# Mutating a nanobody against the RNA-binding protein YhbY

The starting design was a 119-residue nanobody set against a largely helical, positively charged patch of YhbY, a ribosome assembly protein from Gammaproteobacteria.

Target sequence: MELNGKQKRHLRGLGHELHPLVTIAGKGLSESVLAELDQTLEHHELIKVKISAGERDEKKALIAEMVEKSKATLVQTIGHTALLYRKAQQPKLQVPKK

Starting nanobody: QVQLVESGGGLVQPGGSLRLSCAASGFTISDAYMYWVRQAPGKGPEWLSHMDEDGDFIKYTDSVKGRFTISRDNAKNTLYLQMNSLKPDDTAVYYCVADVDDDDGIIYWGQGTQVTVSS

Predicted starting complex, target first:
């Protein structure tokens, strides 16, 4: 699912008040971390993920891998936090139509 | 290029009112998600209110809901924050912020305007 600019800006507006629900350590994405991420995305749809270790390049690589494997959309990156969106099977958030 | 210039801050007594203005240049504010953010000394930024591109979605944080009103004038390319029933806890630097990016990109901040609420 591809979000347009208006949809991404709307989700970023909702995200400023969120706190991280998932933390990823610098050693990467274990199966248990990916399962936690999948459950959290399905439950909340819009989540912050904290990247608690690694240098700038490692952080960028982890975010890219996380986005690919979770099938989520990266909505924002601020410091050590990534804002992710994935529509759940039972949608909860209203996102503006295209 | 893109500039945001806040004005209207100052010293006001508790219970008073101020209207902040943010003059935008280098972009059209109706193409942007516009925000008011404040930062008190020794604290992190607090995202107070935002308005979407069309003006259809307006949100306030709980601490200012009912007291502050975000608005804009597209002809003047200017964003406003009407602040009523001011409290000492509202003392902060107030920033205008614009999100005009289609990806995960750059947001723009003004230089801020000081608001001081004191007897």
């Amino acid at each position: 699912m591809e979000l347009n600019g208006k949809q991404k800006r709307h989700l970023r507006g909702l995200g400023h008040e969120l706190h991280p629900l998932v933390t990823i350590a610098g050693k990467g994405l274990s199966e248990s971390v990916l399962a936690e991420l999948d459950q959290t995305l399905e439950h909340h749809e819009l989540i912050k993920v904290k990247i608690s270790a690694g240098e700038r390049d490692e952080k960028k690589a982890l975010i890219a891998e996380m986005v690919e494997k979770s099938k989520a959309t990266l909505v924002q990156t601020i410091g050590h936090t990534a804002l992710l969106y994935r529509k759940a099977q039972q949608p909860k958030l209203q996102v503006p139509k295209k | 290029q893109v500039q945001l210039v806040e004005s209207g801050g100052g010293l006001v007594q508790p219970g008073g009112s101020l209207r902040l203005s943010c003059a935008a240049s280098g972009f059209t504010i109706s193409d942007a998600y516009m925000y008011w953010v404040r930062q008190a000394p020794g604290k992190g930024p607090e995202w107070l209110s935002h308005m979407d591109e069309d003006g259809d979605f307006i949100k306030y944080t709980d601490s200012v809901k009912g007291r502050f009103t975000i608005s804009r004038d597209n002809a003047k390319n200017t964003l406003y924050l009407q602040m009523n029933s001011l409290k000492p806890d509202d003392t902060a630097v107030y920033y205008c912020v614009a999100d005009v990016d289609d990806d995960d990109g750059i947001i723009y901040w003004g230089q801020g305007t000081q608001v001081t609420v004191s007897s």

All structures and binding changes here were computed, not measured. Numbering runs sequentially along each chain and follows no antibody scheme.

The binder met the target's positive charges with salt bridges. In CDR2, Glu53 paired with target Arg9 and Asp54 with target Lys6. In CDR3, Asp99, Asp102 and Asp103 paired with target Arg12, Arg9 and Lys8, respectively. Aromatic rings lay alongside: Tyr33 of CDR1 rested on target Arg9 and His10, while the binder's Tyr35, Trp47 and His50 together covered target Gly13 and His16.

Each step mutated the best design so far and was compared with it.

## Step 1: Y33T/Y35F/D52L/D104E

With the binder carrying Y33T/Y35F/D52L/D104E, its predicted affinity fell. Binder Tyr33 and Tyr35 had hydrogen-bonded to target His10 and His16, respectively, whereas Asp52 and Asp104 had only grazed the target. The variant could not be placed reliably, so its contacts were unknown. Losing the tyrosines may have mattered, but no single mutation could be blamed, and the starting design stayed.

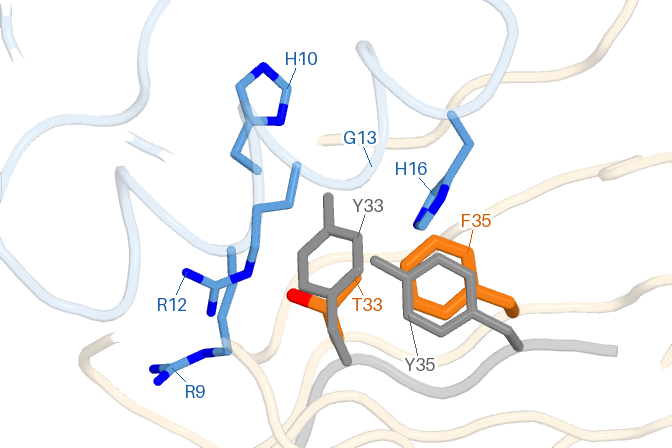
Y35F and Y33T near target Arg9, His10, Gly13 and His16, with old side chains in gray, new ones in orange and target residues in blue. Here and below, any dashes link polar atoms that lie close in one sampled model; only those that persist from model to model count as bonds in the text.

## Step 2: V100F/D104N

Next came V100F/D104N, which helped predicted binding. In CDR3, Phe100 brushed target Arg9 just as valine had. Binder residue 104 went from light contact with target Arg12, Val75 and Gln76 to light contact with Gln76 and Thr77, and its neighbor Gly105 gained a backbone hydrogen bond to target Gln76. The loop may therefore have settled more favorably, through either mutation or both. Both were carried forward.

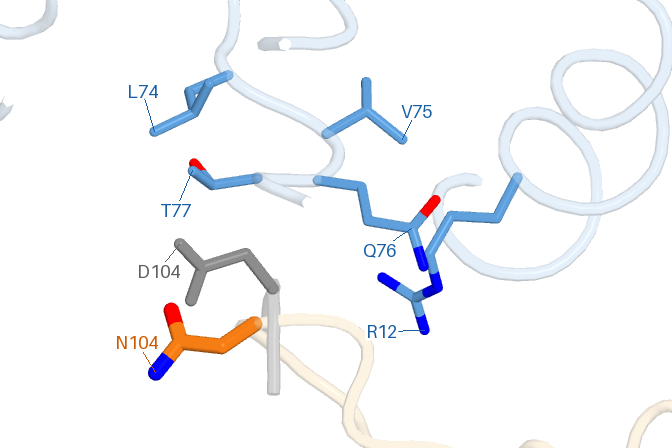
D104N beside target Arg12, Val75, Gln76 and Thr77.

## Step 3: Y35H/E53K

The prediction for Y35H/E53K on this target was a large impairment. Binder Tyr35 had lain against target Gly13 and His16, and Glu53 had formed a salt bridge with target Arg9. No dependable pose emerged for the variant. Lysine could have repelled the arginine, and the shorter histidine could have missed the tyrosine's contacts, but the two effects were not separated. The pair was dropped.

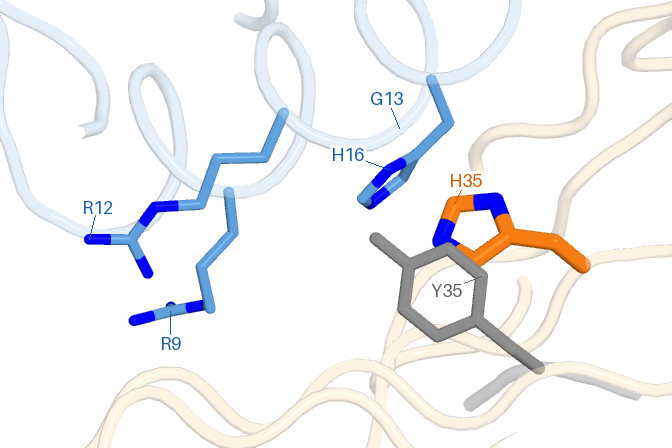
Y35H with target Arg9, Arg12, Gly13 and His16.

## Step 4: Y33R

The Y33R variant was predicted to bind far less tightly than the best design so far. Binder Tyr33 had packed against target Arg9 and His10 and hydrogen-bonded to the latter; with arginine there, the binder's placement became uncertain. A positive charge was probably unwelcome so close to target Arg9. Tyrosine was retained.

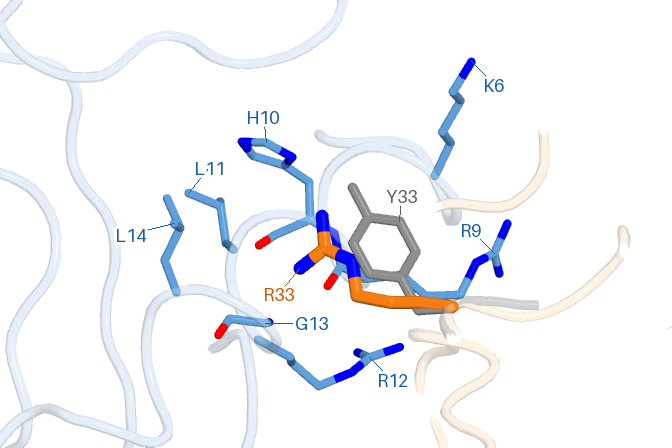
Y33R, laid onto the earlier design's pose, near target Lys6, Arg9 and His10.

## Step 5: I107Y

In a word, the prediction for I107Y was "better." Ile107 in CDR3 had made no consistent contact, whereas tyrosine packed against target His16 and Gln76 and hydrogen-bonded to both. A long ring with a polar tip seemed well suited to these two polar side chains.

Elsewhere, binder Lys59 came to rest on target Leu14, Thr61 hydrogen-bonded to target Glu17, and Asp102 gained a salt bridge to target Arg12. Binder Tyr35 lost its hydrogen bond to target His16, and the Asp101 backbone lost its bonds to target Arg9 and Arg12. The mutation was kept.

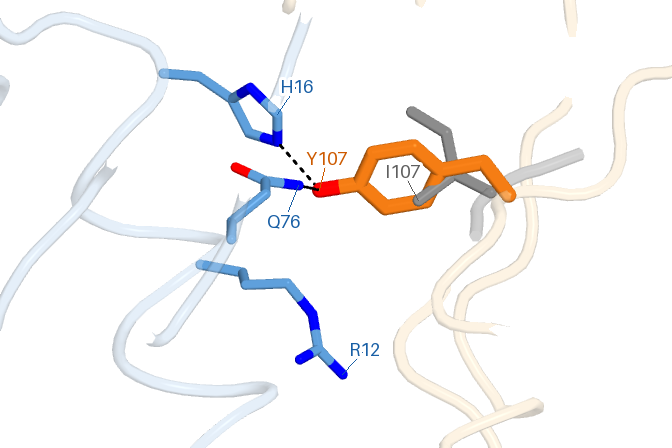
I107Y with target Arg12, His16 and Gln76.

## Step 6: N104D

Here is what N104D did: it left predicted affinity about unchanged. Binder Asn104 had no stable contact by now, and the restored aspartate only skimmed target Arg12, Val75 and Gln76. The binder's Asp101 backbone recovered its bonds to target Arg9 and Arg12, while its Asp102 traded the bridge with target Arg12 for contact with Gly5. These shifts may have balanced out, and Asn104 stayed.

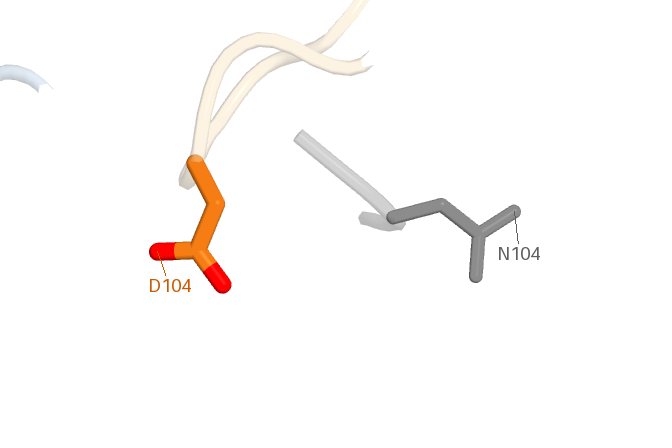
N104D, with the old binder laid onto the new pose and no target residue close enough to draw.

## Step 7: D31A/Y35Q/D52F/Y107D

When the binder carried D31A/Y35Q/D52F/Y107D, its computed affinity fell sharply. Binder Tyr35 and Tyr107 had both leaned on target His16, Asp52 had by now formed a salt bridge with target Lys6, and Asp31 had grazed target Arg9. The variant had no trustworthy pose. Removing two rings and a charge pair at once plausibly cost too much, and the set was discarded.

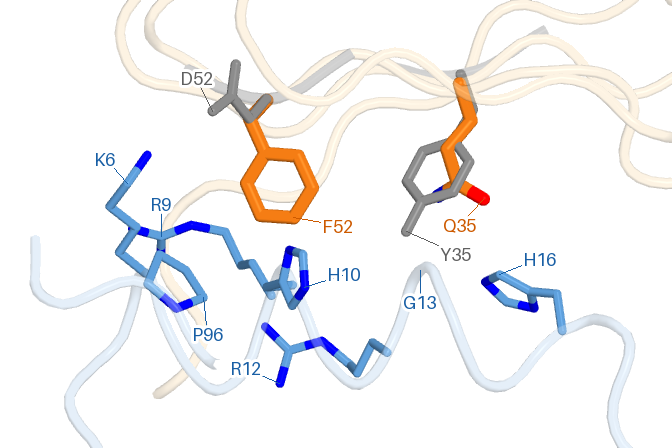
Y35Q and D52F, laid onto the earlier design's pose, near target Lys6, His10, Gly13 and His16.

## Step 8: Y33H/Y35W/D52L/E53D

Consider Y33H/Y35W/D52L/E53D, which badly hurt predicted binding. The binder's Tyr33 and Tyr35 had covered target Arg9, His10, Gly13 and His16. Its Asp52 and Glu53 had both paired with target Lys6, and Glu53 also with target Arg9. The new contacts could not be established. Tryptophan's bulk, leucine's lack of charge or aspartate's shorter reach might each have contributed, and none of the four mutations was kept.

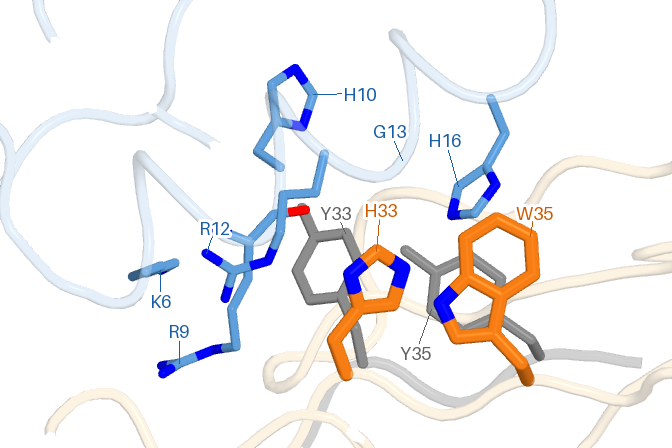
Y35W and Y33H near target Arg9, His10, Gly13 and His16.

## Step 9: D99W

For D99W, the computed verdict was a severe impairment. Binder Asp99 had sat against target Arg9 and formed a salt bridge with Arg12, and the variant found no convincing placement. A small acid suits a site flanked by arginines; tryptophan removed the charge and probably crowded the site too. Asp99 remained.

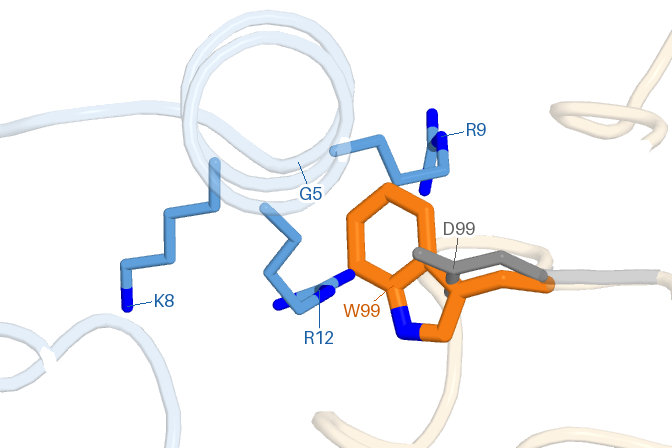
D99W, laid onto the earlier design's pose, with target Gly5, Lys8, Arg9 and Arg12.

## Step 10: D52V/D99Q/D102N/Y107E

The D52V/D99Q/D102N/Y107E variant was modelled as binding much more weakly than the best design so far. It neutralized three binder acids that had paired with target Lys6, Arg9 and Arg12, and removed the ring lying on target His16 and Gln76. Its pose was unresolved, and the loss could not be divided among the mutations. All four were set aside.

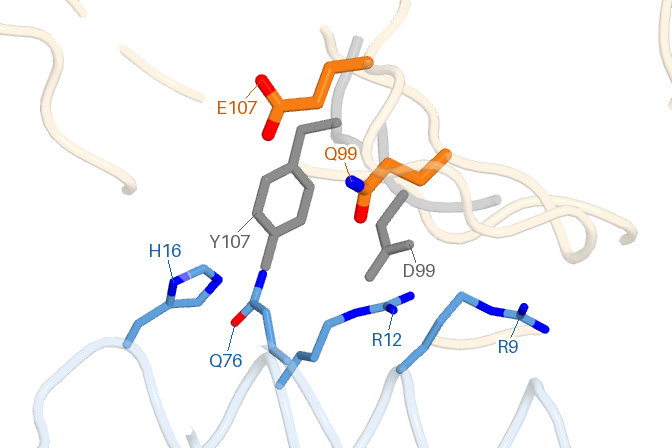
Y107E and D99Q with target Arg9, Arg12, His16 and Gln76.

## Step 11: Y107F

Summed up briefly, the prediction for Y107F was "far worse." Binder Phe107 still packed against target His16, and also against Arg12, but without a hydroxyl it lost the hydrogen bonds to His16 and Gln76. The bonds from binder Tyr35 to the target Gly13 backbone and from Thr61 to target Glu17 also disappeared. Because only one oxygen had been removed, this step suggested that the hydroxyl supplied much of the value of Tyr107, which stayed.

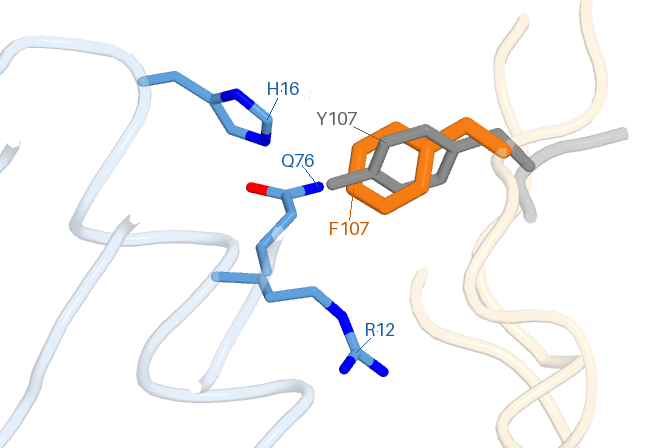
Y107F beside target Arg12, His16 and Gln76.

## Step 12: Y33L

Here is what Y33L did to the binder: it raised predicted affinity. Leu33 kept the packing against target Arg9 but gave up the contacts with His10. Binder Tyr35 regained its hydrogen bond to target His16, Phe57 packed against target Leu14, and the Asp101 backbone bonded to target Arg9 again, although Asp102 lost its bridge to target Arg12.

A compact, nonpolar side chain may have suited the arginine's hydrocarbon stem while letting its neighbors settle. The His10 hydrogen bond was evidently dispensable, and Leu33 was carried forward.

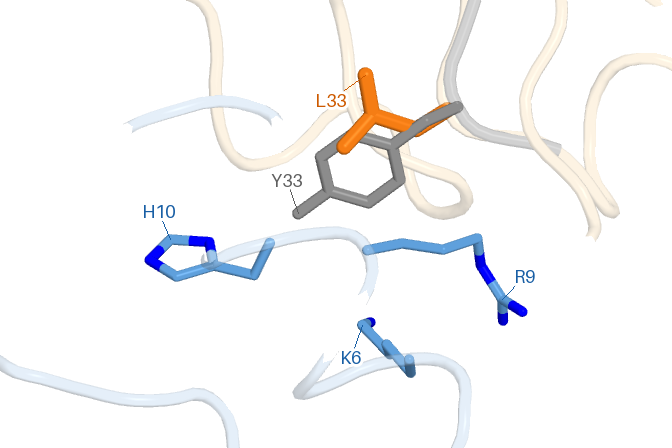
Y33L with target Lys6, Arg9 and His10.

## Step 13: H50T

Once the binder carried H50T, its expected affinity fell. His50 in CDR2 had rested on target Gly13, whereas threonine made no lasting contact. Glycine leaves a shallow spot on a helix, and threonine was probably too short to reach into it. His50 was retained.

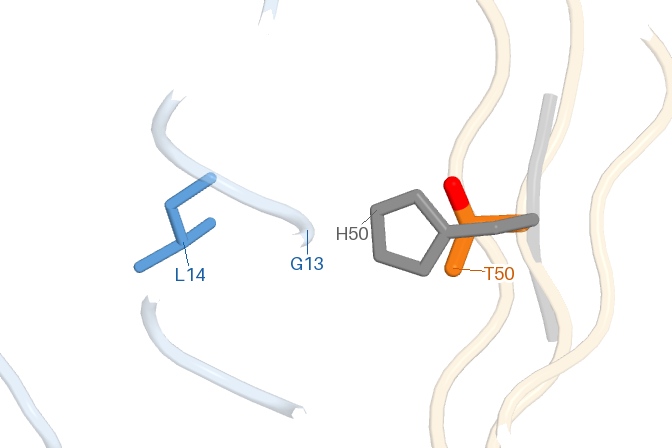
H50T near target Gly13 and Leu14.

## Step 14: D102E

Then came D102E, which made little difference to predicted binding. Binder Glu102 preserved the salt bridge to target Arg9 and lost aspartate's packing against target Gly5. The longer acid offered no apparent advantage, so Asp102 stayed.

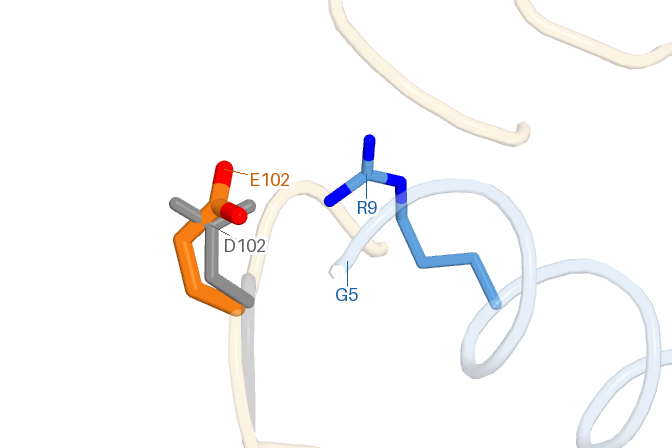
D102E with target Gly5 and Arg9.

## Step 15: D31E/D101S/N104D/I106P

On this target, D31E/D101S/N104D/I106P was a predicted improvement. Binder Asn104 had only skimmed the target, whereas Asp104 packed against target Gln76 and hydrogen-bonded to the Thr77 backbone. Binder Ser101 kept the bonds to target Arg9 and Arg12, which came from its backbone and needed no acid. Residue 31 of the binder still grazed target Arg9, Pro106 had no steady contact, as with isoleucine, and Asp102 stopped packing against target Gly5.

The clearest new contacts were at position 104, yet N104D alone had been neutral in step 6, so any benefit from it may have depended on the other changes. All four mutations were kept.

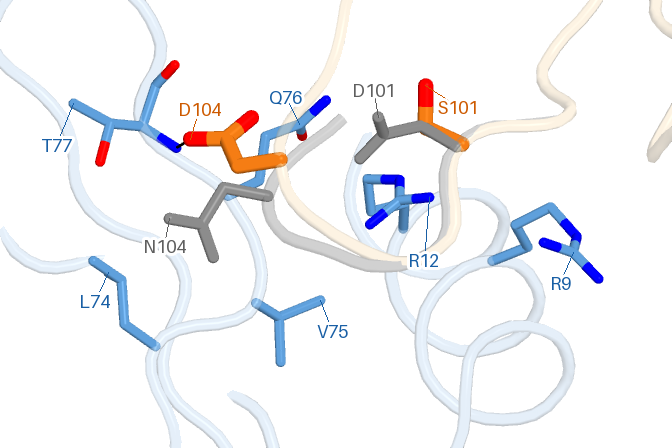
N104D and D101S near target Arg9, Arg12, Gln76 and Thr77.

## Step 16: D102Q

The D102Q variant was predicted to bind about as tightly as the best design so far. Binder Gln102 lost the salt bridge to target Arg9 and only brushed Gly5, Lys8 and Arg9. Meanwhile, binder Glu53 gained a bridge to target Lys6, which may have compensated. The mutation was not adopted.

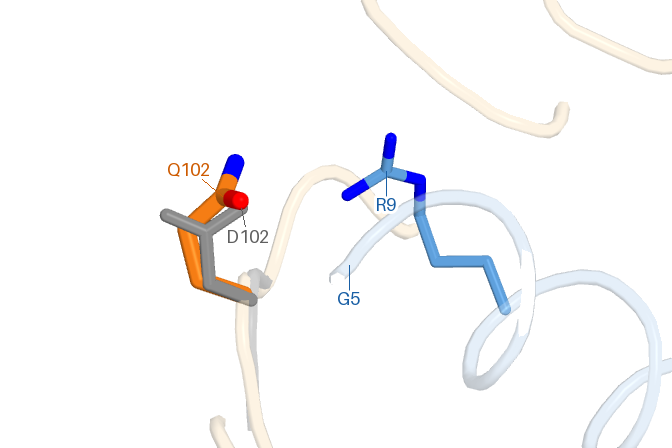
D102Q beside target Gly5 and Arg9.

## The final design and what the target wanted

The best design overall came from step 15. It carried D31E/Y33L/V100F/D101S/I106P/I107Y, with position 104 back at its original aspartate. Its predicted binding was far better than the starting design's, and its interface was modelled with confidence.

Final nanobody: QVQLVESGGGLVQPGGSLRLSCAASGFTISEALMYWVRQAPGKGPEWLSHMDEDGDFIKYTDSVKGRFTISRDNAKNTLYLQMNSLKPDDTAVYYCVADFSDDDGPYYWGQGTQVTVSS

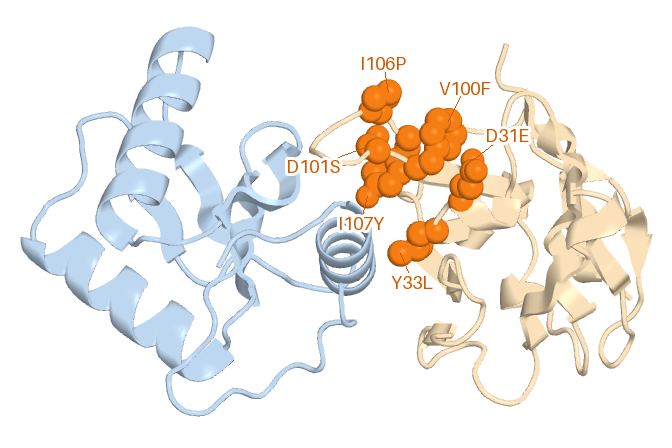
The whole final complex, with the target in pale blue, the binder in pale orange and side chains that differ from the start as orange spheres.

The predictions favored acids facing the target's Lys6, Lys8, Arg9 and Arg12, supplied by binder Glu53, Asp54, Asp99, Asp102 and Asp103. Not every charge was essential: position 102 tolerated glutamate or glutamine, and position 101 worked through its backbone.

Around target Gly13 and His16, they favored rings: binder Tyr35, Trp47, His50 and especially Tyr107, whose hydroxyl linked target His16 and Gln76. Single mutations supported His50 and Tyr107, whereas Tyr35 was changed only in combinations and Trp47 never. At binder position 33, leucine against target Arg9 was preferred to tyrosine.

The predictions argued against arginine at binder position 33, threonine at 50, tryptophan at 99 and loss of the hydroxyl at 107. They also disfavored every combination that replaced one of the interface tyrosines together with acidic residues.